# Design review: a minibinder against ribonuclease VapC

Target, ribonuclease VapC: MPRALIDTTVLFAAVYRRDSSHEAALPILKGTDRGSLPEAVVLDYVLAETLNGLTTHAGHNAAVDLLDRIEENSCFHIDSLNADAFATGKALFRQHEPLSFVDSCIIAYMQTEGLGYLYAFDDDFDAIEDVYRLDTATNPYDPN

Starting binder: DADREFLRAAGLDSPRARAAFRAYRRTVARALAERDDLSPRIREMRRRRFAERFAELYRRARERHGDLDREQARDLLADMERRVRRWSRFFDPD

Computed backbone of the complex, before any changes:
């Protein structure tokens, strides 16, 4: 099945109405949910950032609700780095000053799994070879 | 009986669990029917995931409370059905 990653900026904005990017993010998750976009990989570090942020801004119940909804949705997949990918993530973090550690882990996961597409609003990813960032509800495997 | 086979594999094969699961499946079917934007493949994937979620939540309730009496099973089913009805409008801002 075609897959793409979703980073924290998109996932959090889609579920937190007060986020300035909510209107841009929501169509991406709606498209994933109905199967018109690739199945979404949510890296465990991205999930951790999102749930912690949601706990802070909207409360524990909202965070638990999101976790439940992701786990109940067959179009979303939670995954983690293996040891080799984590080593790659550390190396990328050392090399790329603008990238957070979580961003470096996303790239490492993508390299290890052979995935090229990432829904993200952070344009720092544009400097990374073989990462094709998407900031709209466009299916890169079926653009029309 | 596919329901009994599923519940037996999950360790939940009892008359009370079967009755709760049948009611739950009806609610899932109704919620999925309201989503006319889903393809048959996505509907089937979602249905299977909901069935797995029922087993997870029912088993967790038994671990907490022991064998569920009629009222406990009814309350658990109502909570699970509320989750399904909310899920039919995924990420809909209200």
């Amino acid at each position: 099945m075609p897959r793409a990653l979703i980073d924290t900026t998109v996932l959090f904005a889609a579920v937190y109405r007060r986020d300035s990017s909510h209107e841009a993010a929501l169509p991406i998750l709606k498209g994933t949910d109905r199967g018109s976009l690739p199945e979404a990989v949510v890296l465990d570090y991205v999930l951790a950032e999102t749930l912690n942020g949601l706990t802070t801004h909207a409360g524990h119940n909202a965070a638990v609700d999101l976790l439940d909804r992701i786990e109940e949705n067959s179009c979303f997949h939670i995954d983690s780095l293996n040891a080799d990918a984590f080593a790659t993530g550390k190396a990328l973090f050392r090399q790329h000053e603008p990238l957070s550690f979580v961003d470096s882990c996303i790239i490492a996961y993508m390299q290890t799994e052979g995935l090229g597409y990432l829904y993200a609003f952070d344009d720092d990813f544009d400097a990374i070879e073989d990462v094709y960032r998407l900031d709209t509800a466009t299916n890169p495997y079926d653009p029309n | 009986d596919a329901d009994r086979e599923f519940l037996r594999a999950a360790g939940l094969d009892s008359p009370r669990a079967r009755a709760a699961f049948r009611a739950y499946r009806r609610t899932v079917a109704r919620a999925l029917a309201e989503r006319d934007d889903l393809s048959p493949r996505i509907r089937e994937m979602r249905r299977r995931r909901f069935a797995e979620r029922f087993a997870e939540l029912y088993r967790r309730a038994r671990e907490r409370h022991g064998d569920l009496d009629r009222e406990q099973a009814r309350d658990l089913l109502a909570d699970m059905e509320r989750r399904v009805r909310r899920w039919s409008r995924f990420f809909d801002p209200d």

All structures and binding effects described here were predicted by computation rather than measured.

## Round 1: R46H+R83Y

With R46H+R83Y, the binder was predicted to grip the target far worse. Binder Arg46 had formed a salt bridge with target Asp33 and hydrogen bonds to its backbone and to Asn73, while binder Arg83 had paired with target Asp68. No reliable complex emerged. Losing both charge pairs was a plausible cause, though neither mutation was isolated.

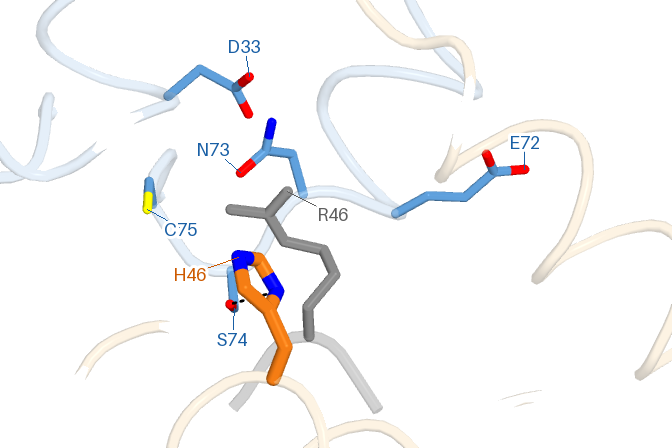
R46H beside target Asp33 and Asn73, with the old side chain gray, the new one orange and target residues blue. Each close-up shows one of several predicted models, with close polar atoms joined by dashes; some don't hold up in repeat predictions, and the text doesn't count them.

## Round 2: M45A+W87Q

Compared with the parent sequence, the binder carrying M45A+W87Q showed a large gain in predicted affinity. Binder Trp87 had only grazed target Glu72 and Asn73, whereas glutamine hydrogen-bonded to Asn73 and the target's Arg69 backbone. In binder helix 3, Ala45 gave up most of methionine's packing against target Ser74. The new polar bonds may explain the gain, but credit belonged to the pair, and both were carried forward.

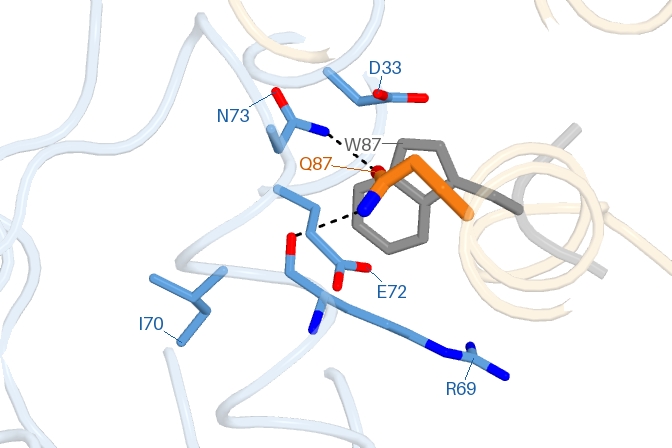
W87Q near target Arg69, Glu72 and Asn73.

## Round 3: D37E

Variant D37E came out about level with the parent sequence in predicted affinity. The longer acid in this binder loop rested against target Arg34, which aspartate had only brushed. The closer contact brought no evident benefit, and Asp37 stayed.

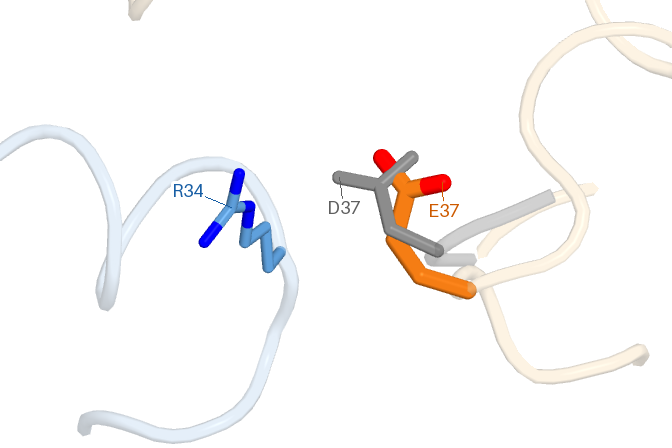
D37E beside target Arg34.

## Round 4: R41W+F91E

For R41W+F91E, the computed consequence was much weaker binding. Binder Arg41 had leaned on target Met1, and binder Phe91 on the hydrophobic target residues Leu29 and Phe76. The variant could not be placed with confidence, leaving it unclear whether the added bulk, the added charge or their combination was responsible.

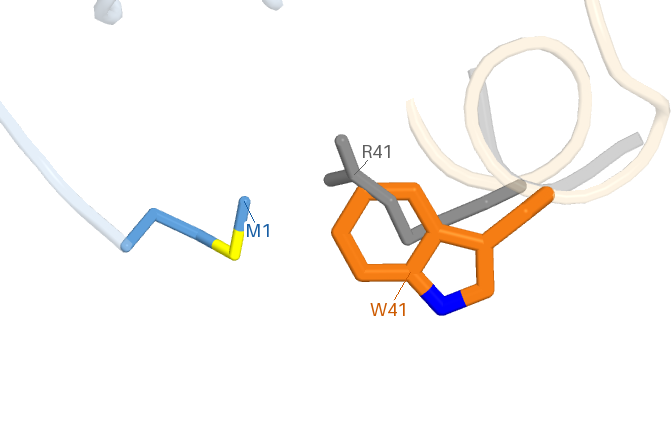
R41W near target Met1, with the variant laid onto the earlier design's pose.

## Round 5: R46Y+F91H

Per the model, binding after R46Y+F91H moved sharply downward from the parent sequence. Tyrosine could not reproduce the salt bridge from binder Arg46 to target Asp33, and histidine offered a more polar ring to target Leu29 and Phe76. Either change might have contributed, but there was no dependable structure to inspect.

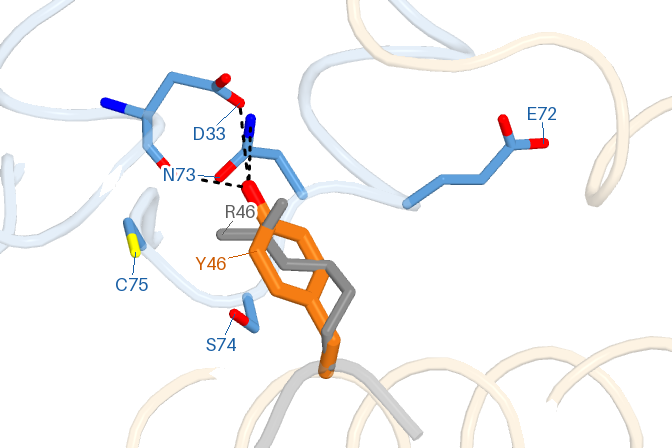
R46Y near target Asp33, Asn73 and Ser74.

## Round 6: R49Q

With R49Q, the binder's modelled grip was far worse. Like arginine, glutamine at this helix 3 position hydrogen-bonded to the target's Glu71 backbone and lay against Glu72, Asn73 and Ser74. Elsewhere, binder Arg86 lost its salt bridge to target Glu72, and binder Gln87 its hydrogen bond to target Asn73. The unchanged local contacts suggested that positive charge beside this acidic stretch mattered.

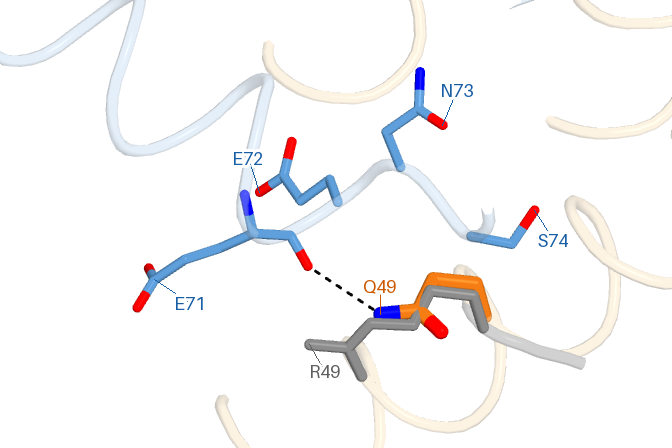
R49Q against target Glu71 through Ser74.

## Round 7: I42Q+Q87W

Against the parent sequence, the binder carrying I42Q+Q87W showed a large loss of predicted affinity. Binder Ile42 had supplied nonpolar packing against target Gly35 and Cys75, and restoring binder Trp87 removed the glutamine that bonded to target Arg69 and Asn73. Both changes were plausibly costly, and no convincing bound arrangement was found.

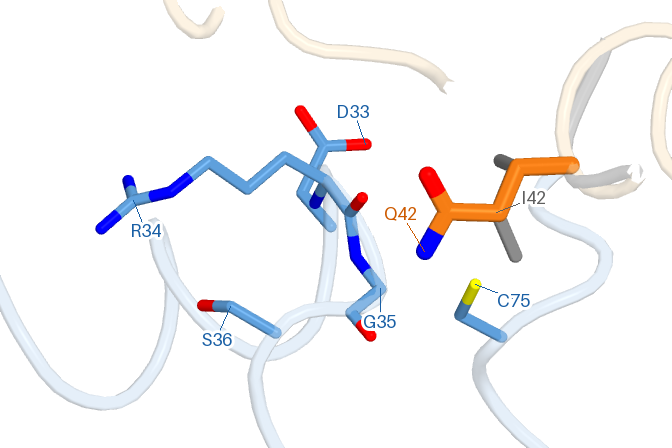
I42Q near target Gly35 and Cys75, with the variant laid onto the earlier design's pose.

## Round 8: R46Q+R49K

Variant R46Q+R49K roughly matched the parent sequence in predicted affinity. Binder Gln46 gave up target Asp33 but hydrogen-bonded to target Ser74 and the Glu72 backbone. Binder Lys49 kept only its packing against target Glu72, yet remained positive. Alternative bonds and conserved charge may have covered the losses. Neither mutation was kept.

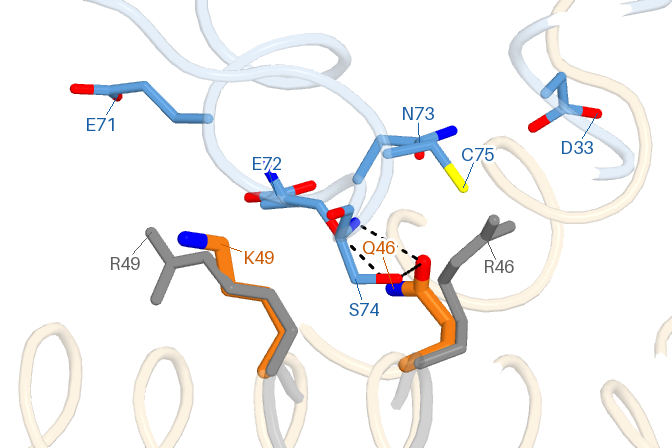
R46Q+R49K near target Asp33, Glu71, Glu72 and Ser74.

## Round 9: A45N

For A45N, the computed result was that binding held. Asparagine, like alanine, only skimmed target Ser74, so its amide apparently found no useful partner. The binder retained Ala45.

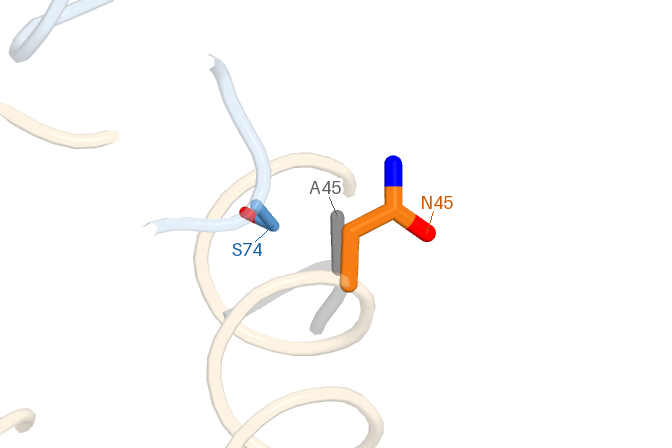
A45N beside target Ser74.

## Round 10: L38K+R53T

Modelled binding after L38K+R53T fell far below that of the parent sequence. Binder Leu38 had rested on target Arg34, where lysine would risk repulsion. Binder Arg53 had formed salt bridges with target Glu71 and Glu72, which short, neutral threonine could not replace. The variant gave no trustworthy complex, and the two effects were not separated.

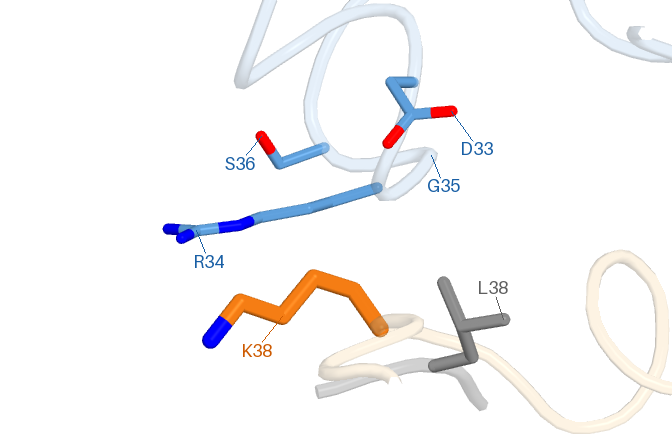
L38K near target Arg34 and Gly35.

## Round 11: R46K

With R46K, the binder was predicted to grip the target better. Lysine kept the salt bridge and backbone hydrogen bond with target Asp33 but dropped arginine's bonds to target Asn73 and Ser74. Binder Asp37 gained contact with target Arg34, while binder Gln87 lost its bond to target Asn73. A slimmer cation may have fitted more easily, although the contacts did not clearly explain the gain. R46K joined the parent sequence.

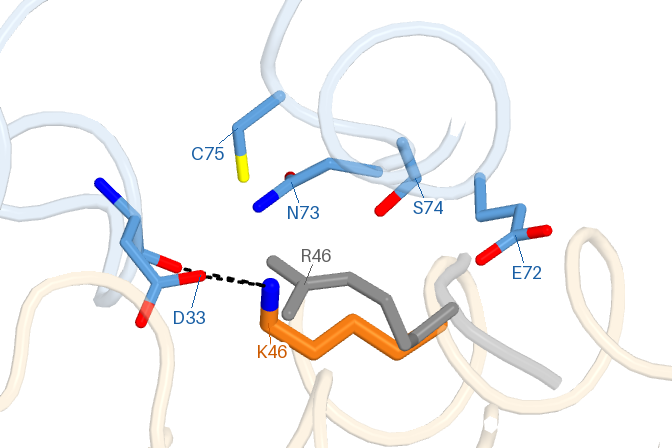
R46K near target Asp33, Asn73 and Ser74.

## Round 12: R35M

Relative to the parent sequence, the binder carrying R35M showed a loss of predicted affinity. This loop position traded a salt bridge with target Asp33 for packing against target Arg34. Binder Asp36 gained a backbone hydrogen bond to that arginine as binder Asp37 left it, and binder Arg86 lost packing with target Asp65 and its bridge to Glu72. The new contacts apparently did not repay the lost charge pairs.

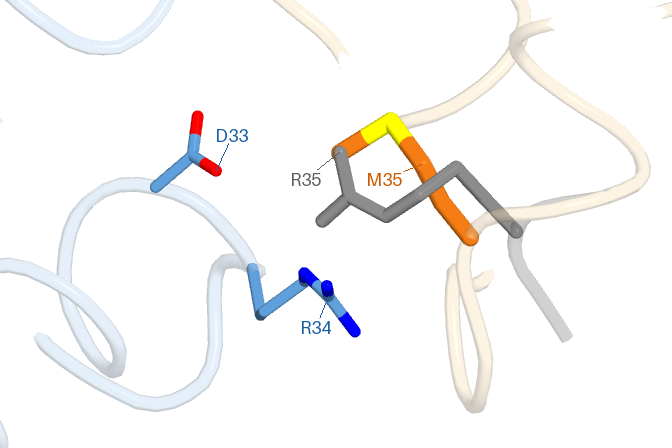
R35M beside target Asp33 and Arg34.

## Round 13: A78L+F90L

Variant A78L+F90L left predicted affinity about unchanged. Position 78 in binder helix 4 made no lasting target contact with either side chain. Binder Leu90 still lay against target Asp33 and Arg69 but missed Phe76, suggesting that a smaller hydrophobe could serve there. The pair was not adopted.

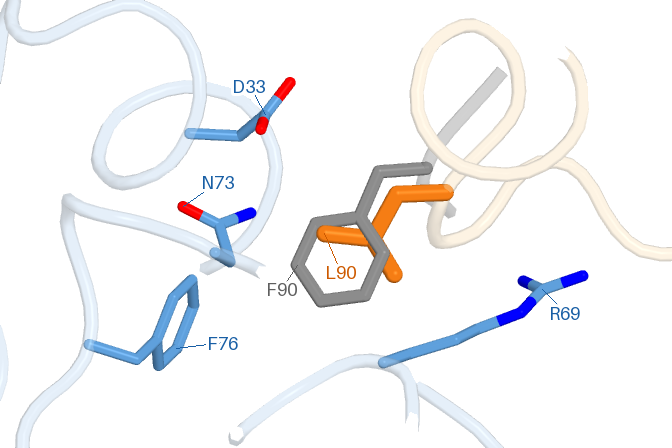
F90L near target Asp33, Arg69 and Phe76.

## Round 14: I42Q+F90M

For I42Q+F90M, the prediction was that binding worsened greatly. Binder Ile42 had sat against target Gly35, and binder Phe90 against target Asp33, Arg69 and Phe76. As in round 7, no credible complex formed. The shared I42Q pointed toward a need for nonpolar packing at that position, although it was never tested alone.

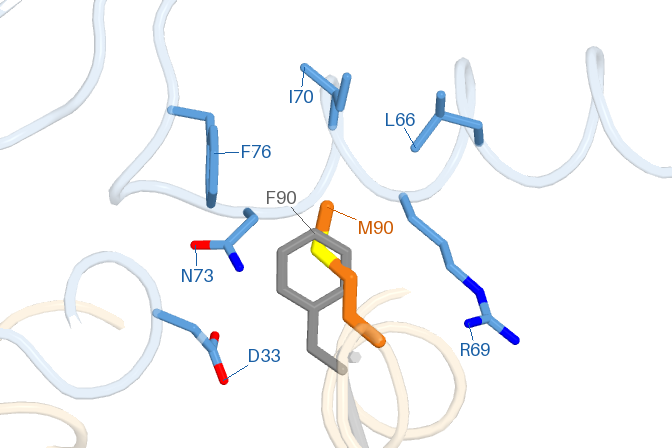
F90M near target Asp33, Arg69 and Phe76.

## Round 15: D92G

Per the model, binding after D92G moved neither up nor down appreciably. Binder Asp92 had scarcely reached target Lys30, while glycine made a backbone hydrogen bond to it. Other packing shifted both ways: binder Phe90 gained target Val15, for example, and binder Arg86 lost target Arg69. The parent sequence stood.

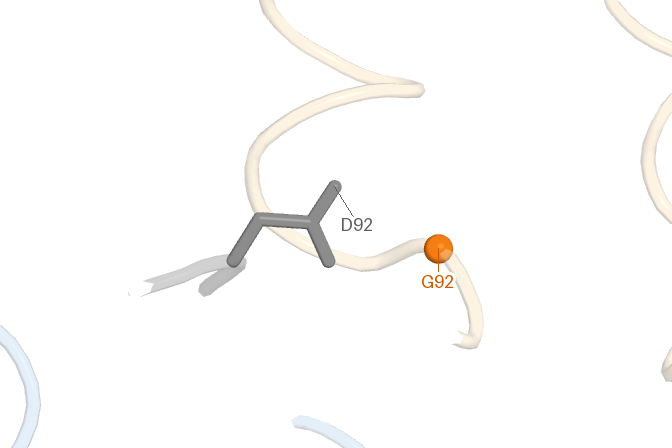
D92G, with the old binder laid onto the new pose and no target residue close enough to draw.

## Round 16: R86S+F91E

With R86S+F91E, the binder's expected grip was better. Binder Arg86 had bridged to target Asp65 and Glu72 but sat close to the like charge of target Arg69. Serine hydrogen-bonded to that arginine instead. Binder Phe91 had contacted target Val15, Leu26, Leu29 and Phe76, whereas glutamate lay against target Arg17, His22 and Leu26. Binder Phe50, Arg53 and Arg83 also gained packing against target Glu72, Glu71 and Asp68, respectively.

Relieved repulsion and a more polar setting for the glutamate may both have helped, and both mutations were carried forward. F91E had also appeared in round 4, so that loss could not be read as a general requirement for phenylalanine.

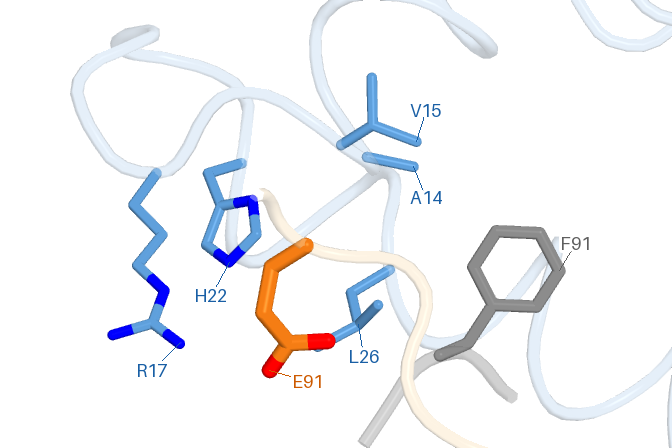
F91E near target Arg17, His22 and Leu26, with the old binder laid onto the new pose.

## Round 17: D37Y+R49L

Compared with the parent sequence, the binder carrying D37Y+R49L showed a steep loss of computed affinity. Binder Asp37 had touched target Arg34, and binder Arg49 had bonded to the target's Glu71 backbone. No reliable pose resulted. Removing the charge at position 49 echoed round 6, though the bulky tyrosine could also have contributed.

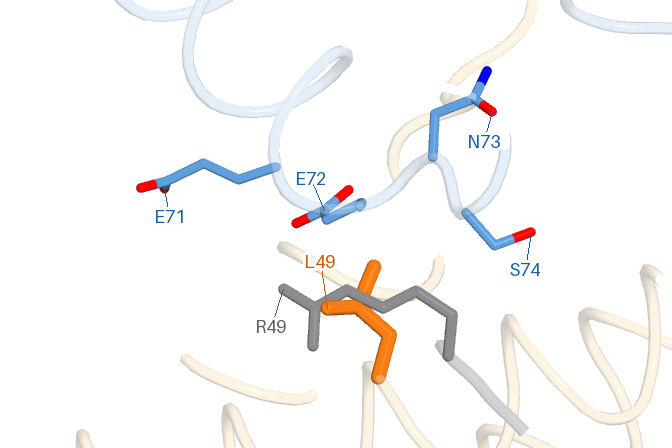
R49L near target Glu71, Glu72 and Ser74.

## The best design and what VapC favored

The best design came from round 16 and carried M45A+R46K+R86S+W87Q+F91E. It was predicted to bind far better than the start, with a confidently modelled interface.

Final binder: DADREFLRAAGLDSPRARAAFRAYRRTVARALAERDDLSPRIREAKRRRFAERFAELYRRARERHGDLDREQARDLLADMERRVRSQSRFEDPD

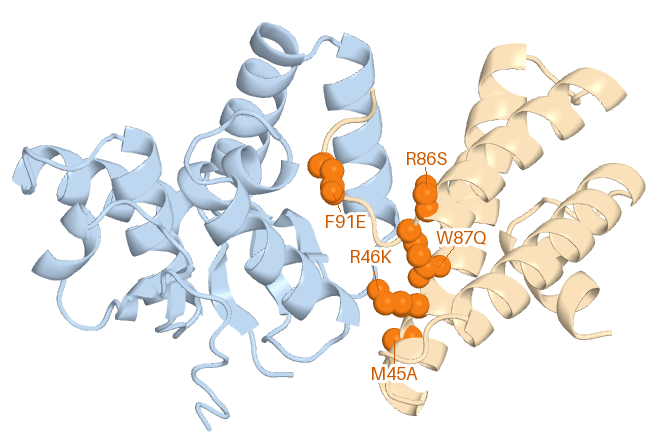
The final complex, with the target pale blue, the binder pale orange and side chains that differ from the start as orange spheres.

The predictions favored positive side chains facing the target's acids: binder Arg35 and Lys46 at target Asp33, and binder Arg49, Arg53 and Arg83 along target Asp68, Glu71 and Glu72. Single mutations supported arginine at 35 and 49, and lysine over arginine at 46. Glutamine at 46 was tolerated alongside lysine at 49, while the evidence for 53 and 83 came only from paired changes.

They also favored nonpolar packing from binder Leu38 and Ile42 around target Arg34, Gly35 and Cys75, with phenylalanine or leucine at binder position 90. Near target Arg69, neutral polar residues at binder positions 86 and 87 featured in improved pairs, although Gln87 was not among the final contacts. Binder position 91 accepted glutamate near target Arg17 when paired with binder Ser86, and positions 37, 45 and 92 each tolerated a substitution.

The changes to avoid, by these predictions, were neutralizing binder positions 35 or 49 and, less certainly, placing rings at 41 or 46, lysine at 38 or glutamine at 42.